Mutating a helical minibinder against a Thalassolituus toprim domain-containing protein

The site on this toprim domain-containing protein from Thalassolituus posed a problem of mixed chemistry: prolines, valines and a tyrosine lay among acidic and basic side chains. A binder had to cover the nonpolar patches while accommodating both kinds of charge. Every binding outcome here rested on computed assessments of predicted structures, and nothing was measured.

Target sequence: MTQNAPAYQKLCEQLDDLPGVGPSGARRLAEWLIYQSRAEALAEVLTAAAAEPLCAGCNTTHDVAAECRYCRDSSGRTLTVVANMDDLALLRDAGCRQPVWCLHGELSPSRGIGPSQLNIDAFVSRSREVDSILVATAATVEGRVTADYLIRKSHAPGDTCTLVELLDRYRKSQT

Starting 70-residue binder: MNVKKYIEYLQNSEPYMDKEEEREYYRLLAERLLELAEERLRDDDGDLDDEEREEIREFKRFLRRFLRRL

The two are predicted to dock like this:
């Protein structure tokens, strides 16, 4: 039986919308946050993390507004674009020394993911600093359309590649 | 290719057409789907029956009408 608690109910709904969290996980998280008095501390950390600037080179969270260490140490004139942090990490672990941009998603207006949600204006500015763009978004129709959109907006000429092909190239070049 | 999924998705696009960036997304999507539909019909490996071929042809006609309205 649910009491009339509109803010608590909204919290459960927001938690249920999180990736990897279902209704029972959302309820457990809400109980932990509210009845064990953890919500204020989490809100402070969320606010601080959301206020951290994005690296101008790769579009990832960084404690300063300038380029992060990986971007300063990168070399080359081709900007590789990936959709998420896991793909970024795979490229860096495989020995990629080229600049890499993380998009943090793919375009989907019906899901509320438009160009402003993906920081496309910053990508366009970044594209002026490189000679070419290589886009490795998902091998789906939506991922390809996102890639086509980026290439059309980019100042530099662009092409697409799969992440698997890129990883294979970098791994083979180390032998 | 899920023809019915994409027809429904594109038919429900009108509330998202307020901005040029969103219209451009839908244009690119419809153009890419049209290319894939044309490639699927040119594929001569024999996987498609007559009903499936006609469904793809209807999809192409839908996509062309959609693109004309943008």
């Amino acid at each position: 039986m649910t009491q009339n608690a509109p803010a608590y109910q909204k919290l459960c709904e927001q938690l249920d919308d999180l990736p990897g969290v279902g209704p029972s996980g959302a309820r457990r998280l809400a109980e932990w946050l509210i009845y064990q008095s953890r919500a204020e501390a989490l809100a402070e950390v969320l606010t601080a993390a959301a206020a951290e600037p994005l690296c101008a080179g790769c579009n990832t969270t960084h404690d300063v507004a300038a380029e992060c260490r990986y971007c300063r140490d990168s070399s080359g004139r081709t900007l590789t674009v990936v959709a998420n942090m896991d793909d970024l990490a795979l490229l860096r672990d495989a020995g990629c020394r080229q600049p890499v941009w993380c998009l943090h998603g793919e375009l989907s207006p019906s899901r509320g993911i438009g160009p402003s949600q993906l920081n496309i204006d910053a990508f366009v500015s970044r594209s002026r600093e490189v000679d070419s763009i290589l886009v490795a978004t998902a091998a789906t129709v939506e991922g390809r359309v996102t890639a086509d959109y980026l290439i059309r907006k980019s100042h530099a000429p662009g092409d697409t590649c799969t992440l698997v092909e890129l990883l294979d190239r970098y791994r083979k070049s180390q032998t | 290719m899920n023809v019915k999924k994409y027809i429904e998705y594109l038919q429900n696009s009108e509330p998202y057409m307020d901005k040029e960036e969103e219209r451009e997304y839908y244009r690119l999507l419809a153009e890419r789907l049209l290319e894939l539909a044309e490639e699927r019909l040119r594929d001569d490996d024999g996987d498609l029956d007559d009903e499936e071929r006609e469904e793809i042809r209807e999809f192409k006609r839908f996509l062309r009408r959609f693109l004309r309205r943008l």

Each variant was compared with the parent sequence, the best design up to that point. All mutations were in the binder, several at a time, so their individual effects remained uncertain.

1. Here E21K with E24G sharply lowered predicted binding. In helix 2, Glu21 had rested against target Pro115, while Glu24 lay on target Tyr149 and paired with Arg152 and Lys153. No reliable complex emerged, but losing acids beside these basic residues, and placing flexible glycine in a helix, were plausible costs.

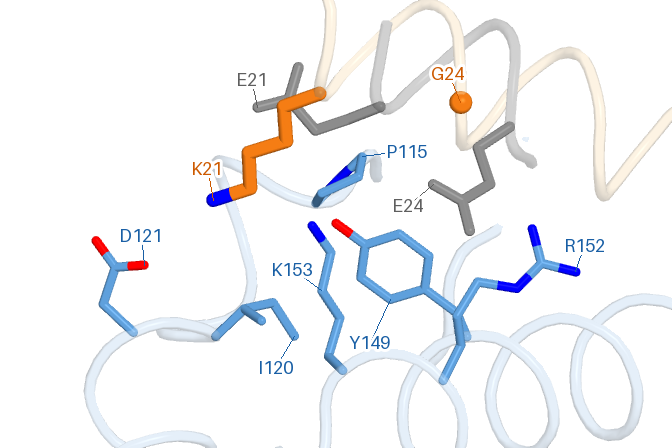
E21K and E24G near target Pro115, Arg152 and Lys153, with old side chains gray, new ones orange and target residues blue, as in all close-ups. Throughout, dashed lines are the polar contacts of just the one model drawn; a bond that most other predictions lack is treated as absent in the text.

2. Engineered into the parent sequence, Y6M and Y25F loosened predicted binding. Tyr6 in helix 1 had touched target Val141 and hydrogen-bonded to Glu142; Tyr25 had covered target Leu107, Pro109 and Val145. Both hydroxyls disappeared, though the uncertain pose left their importance unresolved.

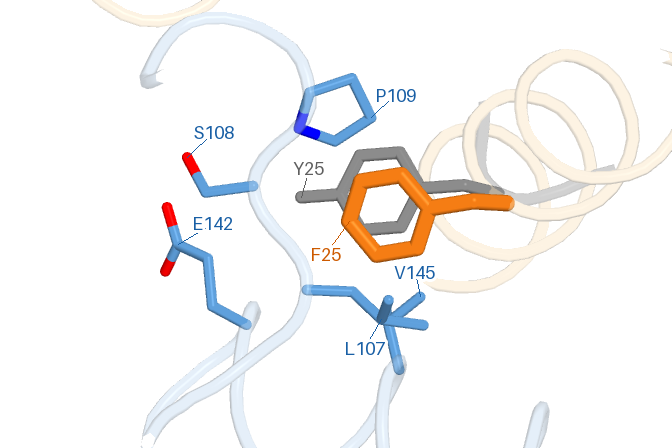
Y25F near target Leu107, Pro109 and Val145.

3. With K5R and Y6H, the binder's affinity was expected to fall. Lys5 and Tyr6 had both engaged target Glu142, by salt bridge and hydrogen bond respectively. Arginine kept the charge, but the shorter histidine perhaps could not reach as tyrosine had. The variant could not be placed confidently.

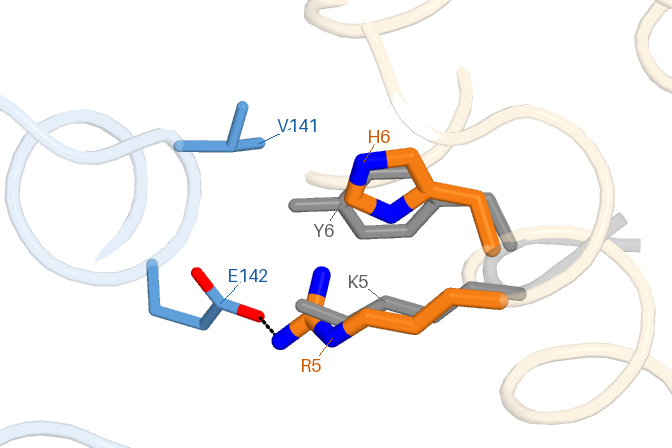
K5R and Y6H near target Val141 and Glu142.

4. Here K5M, Y9F and Y26R greatly raised predicted binding. The pose shifted: Met5 gave up lysine's salt bridge to target Glu142 and met Pro109, as did Phe9, where tyrosine had only grazed the target. Tyr6 also moved onto that proline, while Arg26 left it. Tyr25 gained a hydrogen bond to the backbone of target Ser108. Gathering nonpolar helix 1 surfaces around the proline ring probably helped. This variant became the parent sequence.

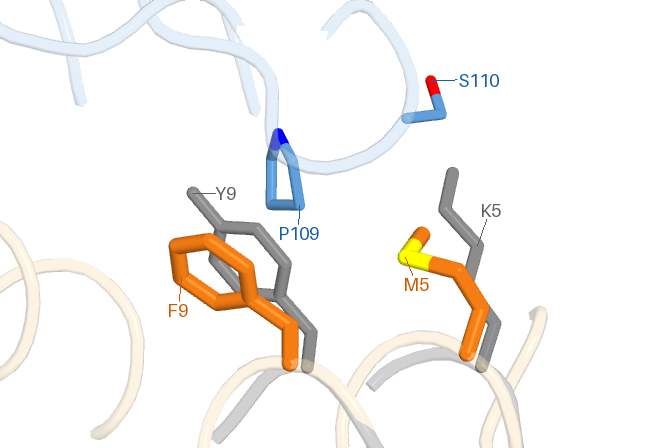
K5M and Y9F near target Pro109 and Ser110, with the old binder laid onto the new pose.

5. Introduced into the new parent, E24W and L28D markedly loosened predicted binding. Glu24 had paired with target Arg152 and Lys153, and Leu28 had lain against target Asp148 and Tyr149. No trustworthy pose resulted; lost salt bridges and an acid facing Asp148 were both possible causes.

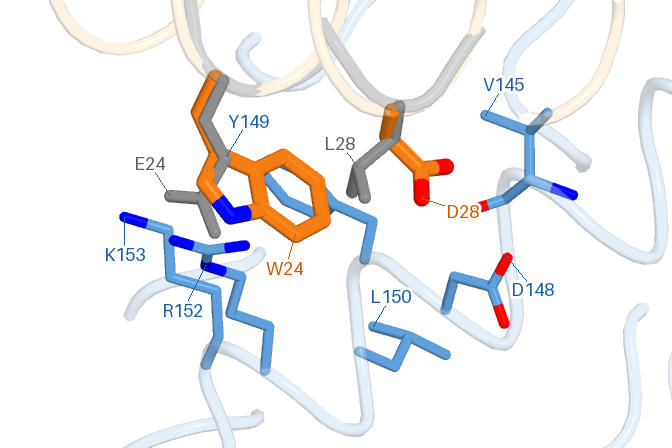
E24W and L28D near target Asp148, Tyr149, Arg152 and Lys153, with the variant laid onto the earlier pose.

6. Carrying E21D and R61E, the binder was expected to gain affinity. Glu21 had sat near the like charge of target Asp121; the shorter Asp21 instead touched target Pro115 and formed a salt bridge with Lys153. Position 61, in helix 3, made no lasting contact either way, so the better-placed acid seemed the likelier cause. Both mutations were carried forward.

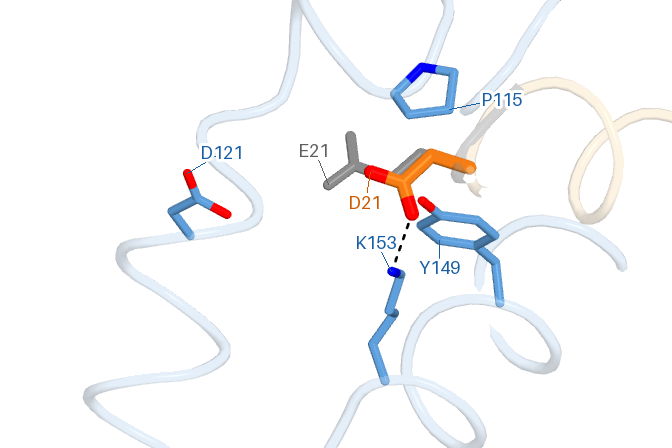
E21D near target Pro115, Asp121 and Lys153.

7. Here M5S, R27N and L29M lowered predicted binding steeply. Ser5 lost methionine's contact with target Ser110, and position 29 moved from target Val145 to Val141 and Glu142. Asn27 removed a positive charge near target Arg152, but that relief was apparently outweighed, with the Asp21 salt bridge also gone.

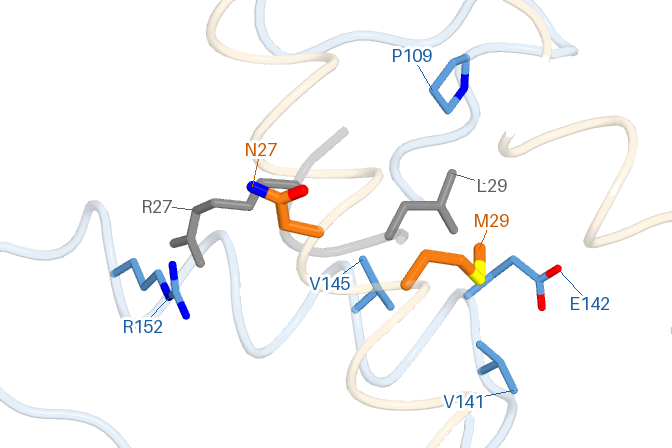
L29M and R27N near target Val141, Glu142, Val145 and Arg152.

8. Built into the parent sequence, Y6L and E24Y greatly weakened modelled binding. Leu6 kept neither tyrosine's contact with target Pro109 nor its hydrogen bond to Glu142. Tyr24 still met target Tyr149, but offered Arg152 a hydrogen bond in place of a salt bridge. The pose shifted and Tyr25 lost its backbone bond, suggesting that the original polar contacts had helped align the binder.

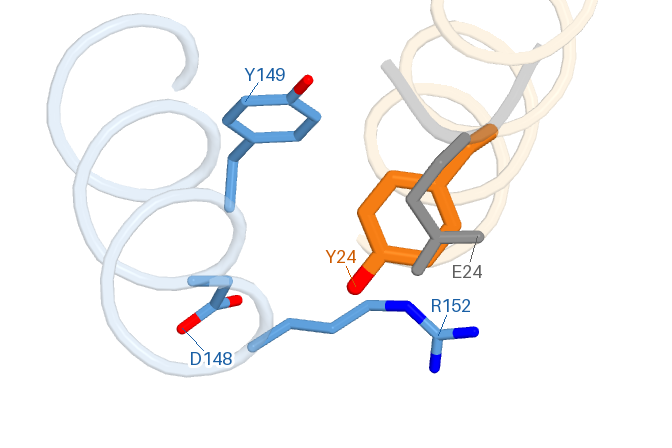
E24Y near target Tyr149 and Arg152.

9. Given Y25I and R27Y, affinity was predicted to fall. Ile25 retained target Leu107, Pro115 and Tyr149 but lost Gly114, Val145 and the hydrogen bond to Ser108. Tyr27 settled against target Arg152, removing a like-charge pairing, which apparently did not compensate for the lost reach and hydroxyl at position 25.

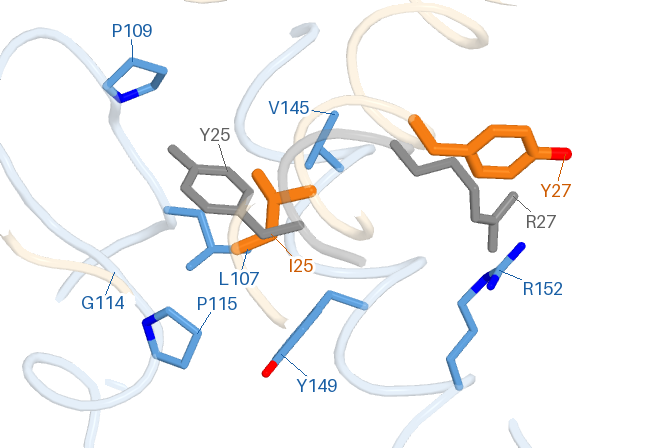
Y25I and R27Y near target Leu107, Gly114, Pro115, Val145 and Arg152.

10. Here F9K with L36F sharply lowered predicted binding. Lys9 abandoned target Pro109 for a salt bridge with Glu142, while Phe36 reached target Val141 and Arg144, where leucine had only brushed Val141. The pose shifted and Tyr6 also left the proline, so the new contacts probably came at the expense of more useful ones.

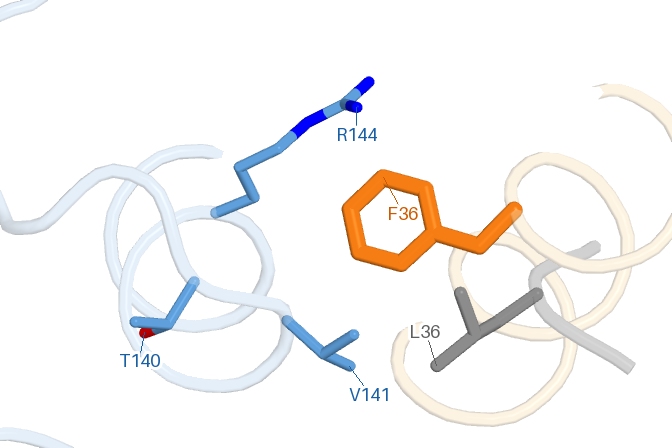
L36F near target Val141 and Arg144.

11. Engineered into the parent sequence, D21Y and L36A roughly preserved predicted binding. Tyr21 surrendered the salt bridge to target Lys153 but spread over Leu107, Pro109, Gly114, Pro115 and Tyr149, hydrogen-bonding to the Ile113 backbone. Ala36 lost a marginal contact, and Tyr25 its bond to target Ser108. Gains and losses seemed to cancel, and the parent was retained.

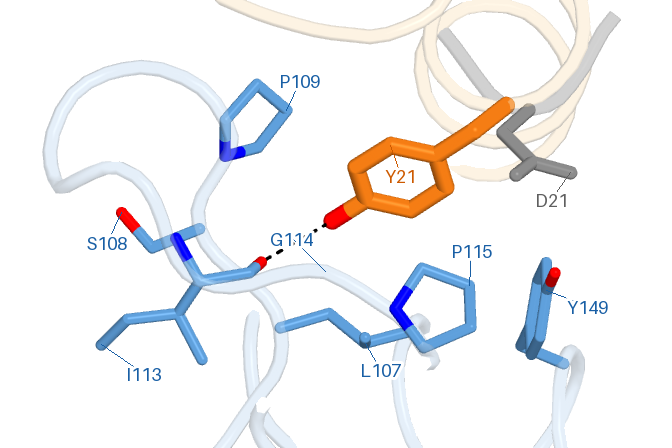
D21Y near target Leu107, Pro109, Ile113 and Pro115, with the old binder laid onto the new pose.

12. With Y6V and L36Q, affinity was expected to drop substantially. No dependable pose was obtained. Leu36 had scarcely met target Val141, making Tyr6 the likelier loss: short, branched valine suited a helix poorly and had no hydroxyl for target Glu142.

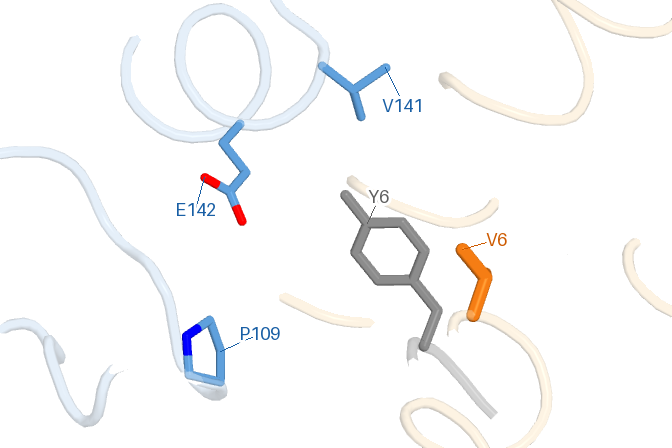
Y6V near target Pro109, Val141 and Glu142.

13. Here E24I and L28A strongly reduced predicted binding. Ile24 touched target Tyr149 and Arg152 but could form no salt bridge. Ala28 met target Val145 and Asp148, losing leucine's reach to Tyr149 and Arg152. Tyr6 also lost its hold, so the disturbance appeared to extend to helix 1.

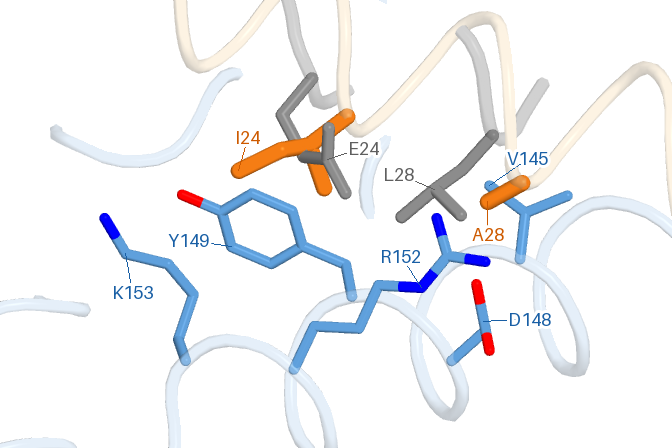
E24I and L28A near target Asp148, Tyr149 and Arg152.

14. Placed in the parent sequence, M5A and R32Y greatly loosened predicted binding. Ala5 no longer reached target Ser110. Tyr32 lay across target Val141, Arg144 and Val145, removing both arginine's like-charge approach to Arg144 and its salt bridge to Asp148. Tyr6 and Tyr25 lost their hydrogen bonds, which may have contributed.

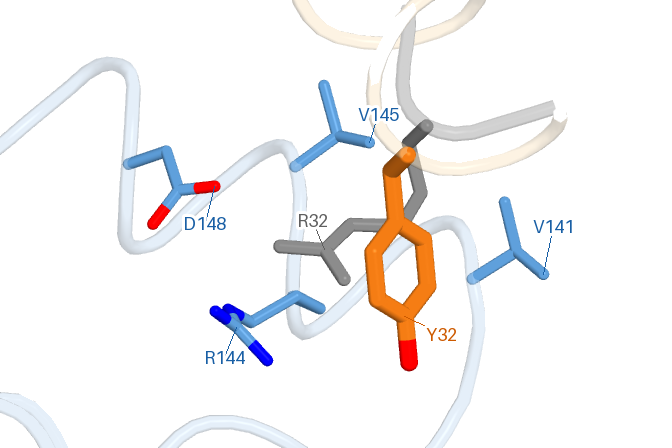
R32Y near target Val141, Arg144, Val145 and Asp148.

15. Bearing F9M and R32W, the binder was predicted to lose much affinity. Phe9 had covered target Pro109, and Arg32 had paired with target Asp148. Losing the first ring or fitting bulky tryptophan could have been costly, but without a credible pose the contacts gave no answer.

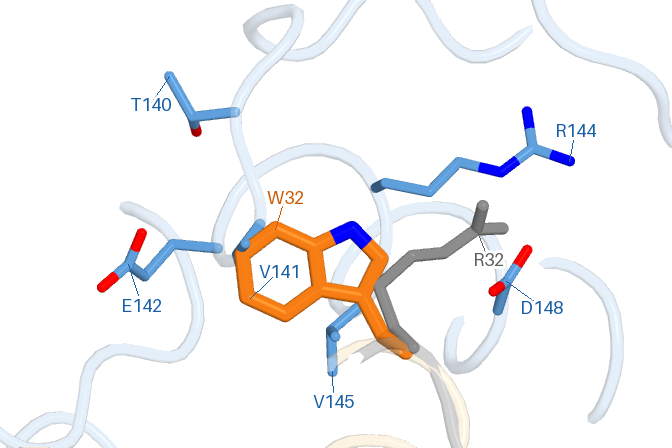
R32W near target Arg144, Val145 and Asp148, with the variant laid onto the earlier pose.

16. Here Y6L, F9L and L28K lowered predicted binding severely. They removed both aromatic rings from target Pro109 and put a positive charge where leucine had touched target Asp148, Tyr149 and Arg152. The pose was unreliable, though the outcome matched earlier replacements at these positions.

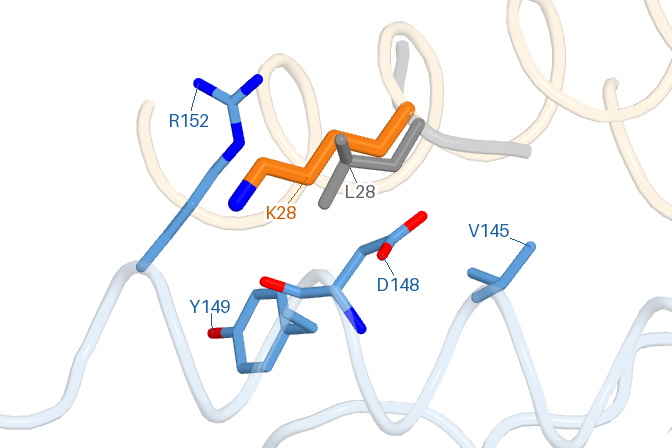
L28K near target Asp148, Tyr149 and Arg152, with the variant laid onto the earlier pose.

17. Added to the parent sequence, M5H, E24D and R27W loosened predicted binding. His5 reached target Pro109 and hydrogen-bonded to the Ser110 backbone, Asp24 paired with target Lys153 as well as Arg152, and Trp27 only skimmed Arg152. Although Leu28 lost that arginine and Glu22 left target Pro115, these largely favorable contacts did not explain the decline.

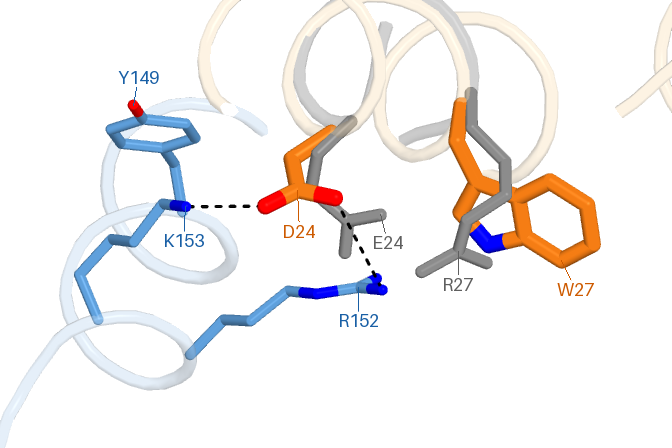
E24D and R27W near target Tyr149, Arg152 and Lys153.

18. With K19D and R32E, affinity was expected to rise. Loop position 19 stayed clear of the target. Glu32 turned a like-charge approach to target Arg144 into a salt bridge and added contact with Val141, although it now lay near acidic Asp148. Tyr25 gained a hydrogen bond to the backbone of target Ile113. Pairing with Arg144 plausibly mattered more than pairing with Asp148, and both mutations were kept.

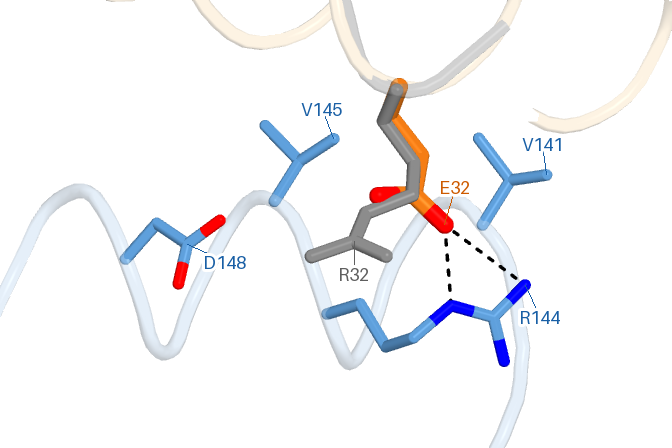
R32E near target Val141, Arg144, Val145 and Asp148.

Variant 18 was the best overall, carrying K5M, Y9F, K19D, E21D, Y26R, R32E and R61E. It had a confidently modelled interface and was predicted to bind far better than the starting design.

Final sequence: MNVKMYIEFLQNSEPYMDDEDEREYRRLLAEELLELAEERLRDDDGDLDDEEREEIREFKEFLRRFLRRL

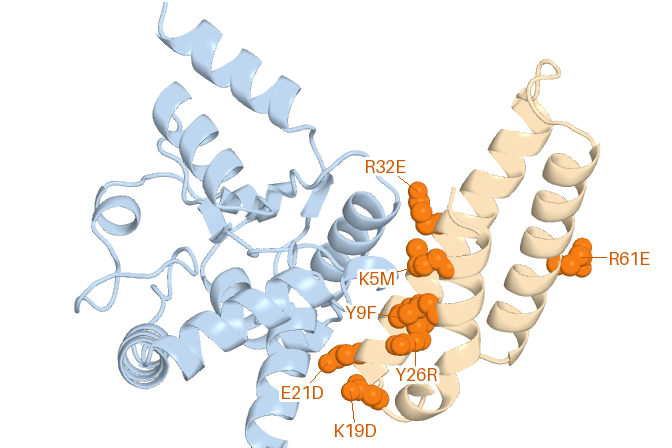
The whole final complex, with the target pale blue, the binder pale orange and side chains differing from the start as orange spheres.

The predictions favored a nonpolar center flanked by matched charges. Target Pro109 and Ser110 were best served by binder Met5, Tyr6 and Phe9, with the Tyr6 hydroxyl reaching target Glu142. Binder Tyr25 combined broad nonpolar contact with hydrogen bonds to the backbone of target Ser108 and Ile113. Binder Leu28, Leu29 and Leu33 covered the target helix around Val141, Val145 and Tyr149. Acids at binder positions 21, 24 and 32 matched target Lys153, Arg152 and Arg144, respectively, although tyrosine at 21 was tolerated alongside L36A.

With the caution that no mutation was tested alone, the predictions disfavored replacing Tyr6, Phe9 or Tyr25, shrinking Met5, removing the charge at 24, putting small or charged residues at 28, and placing aromatics at 32. New contacts generally failed to help when established ones were lost with them.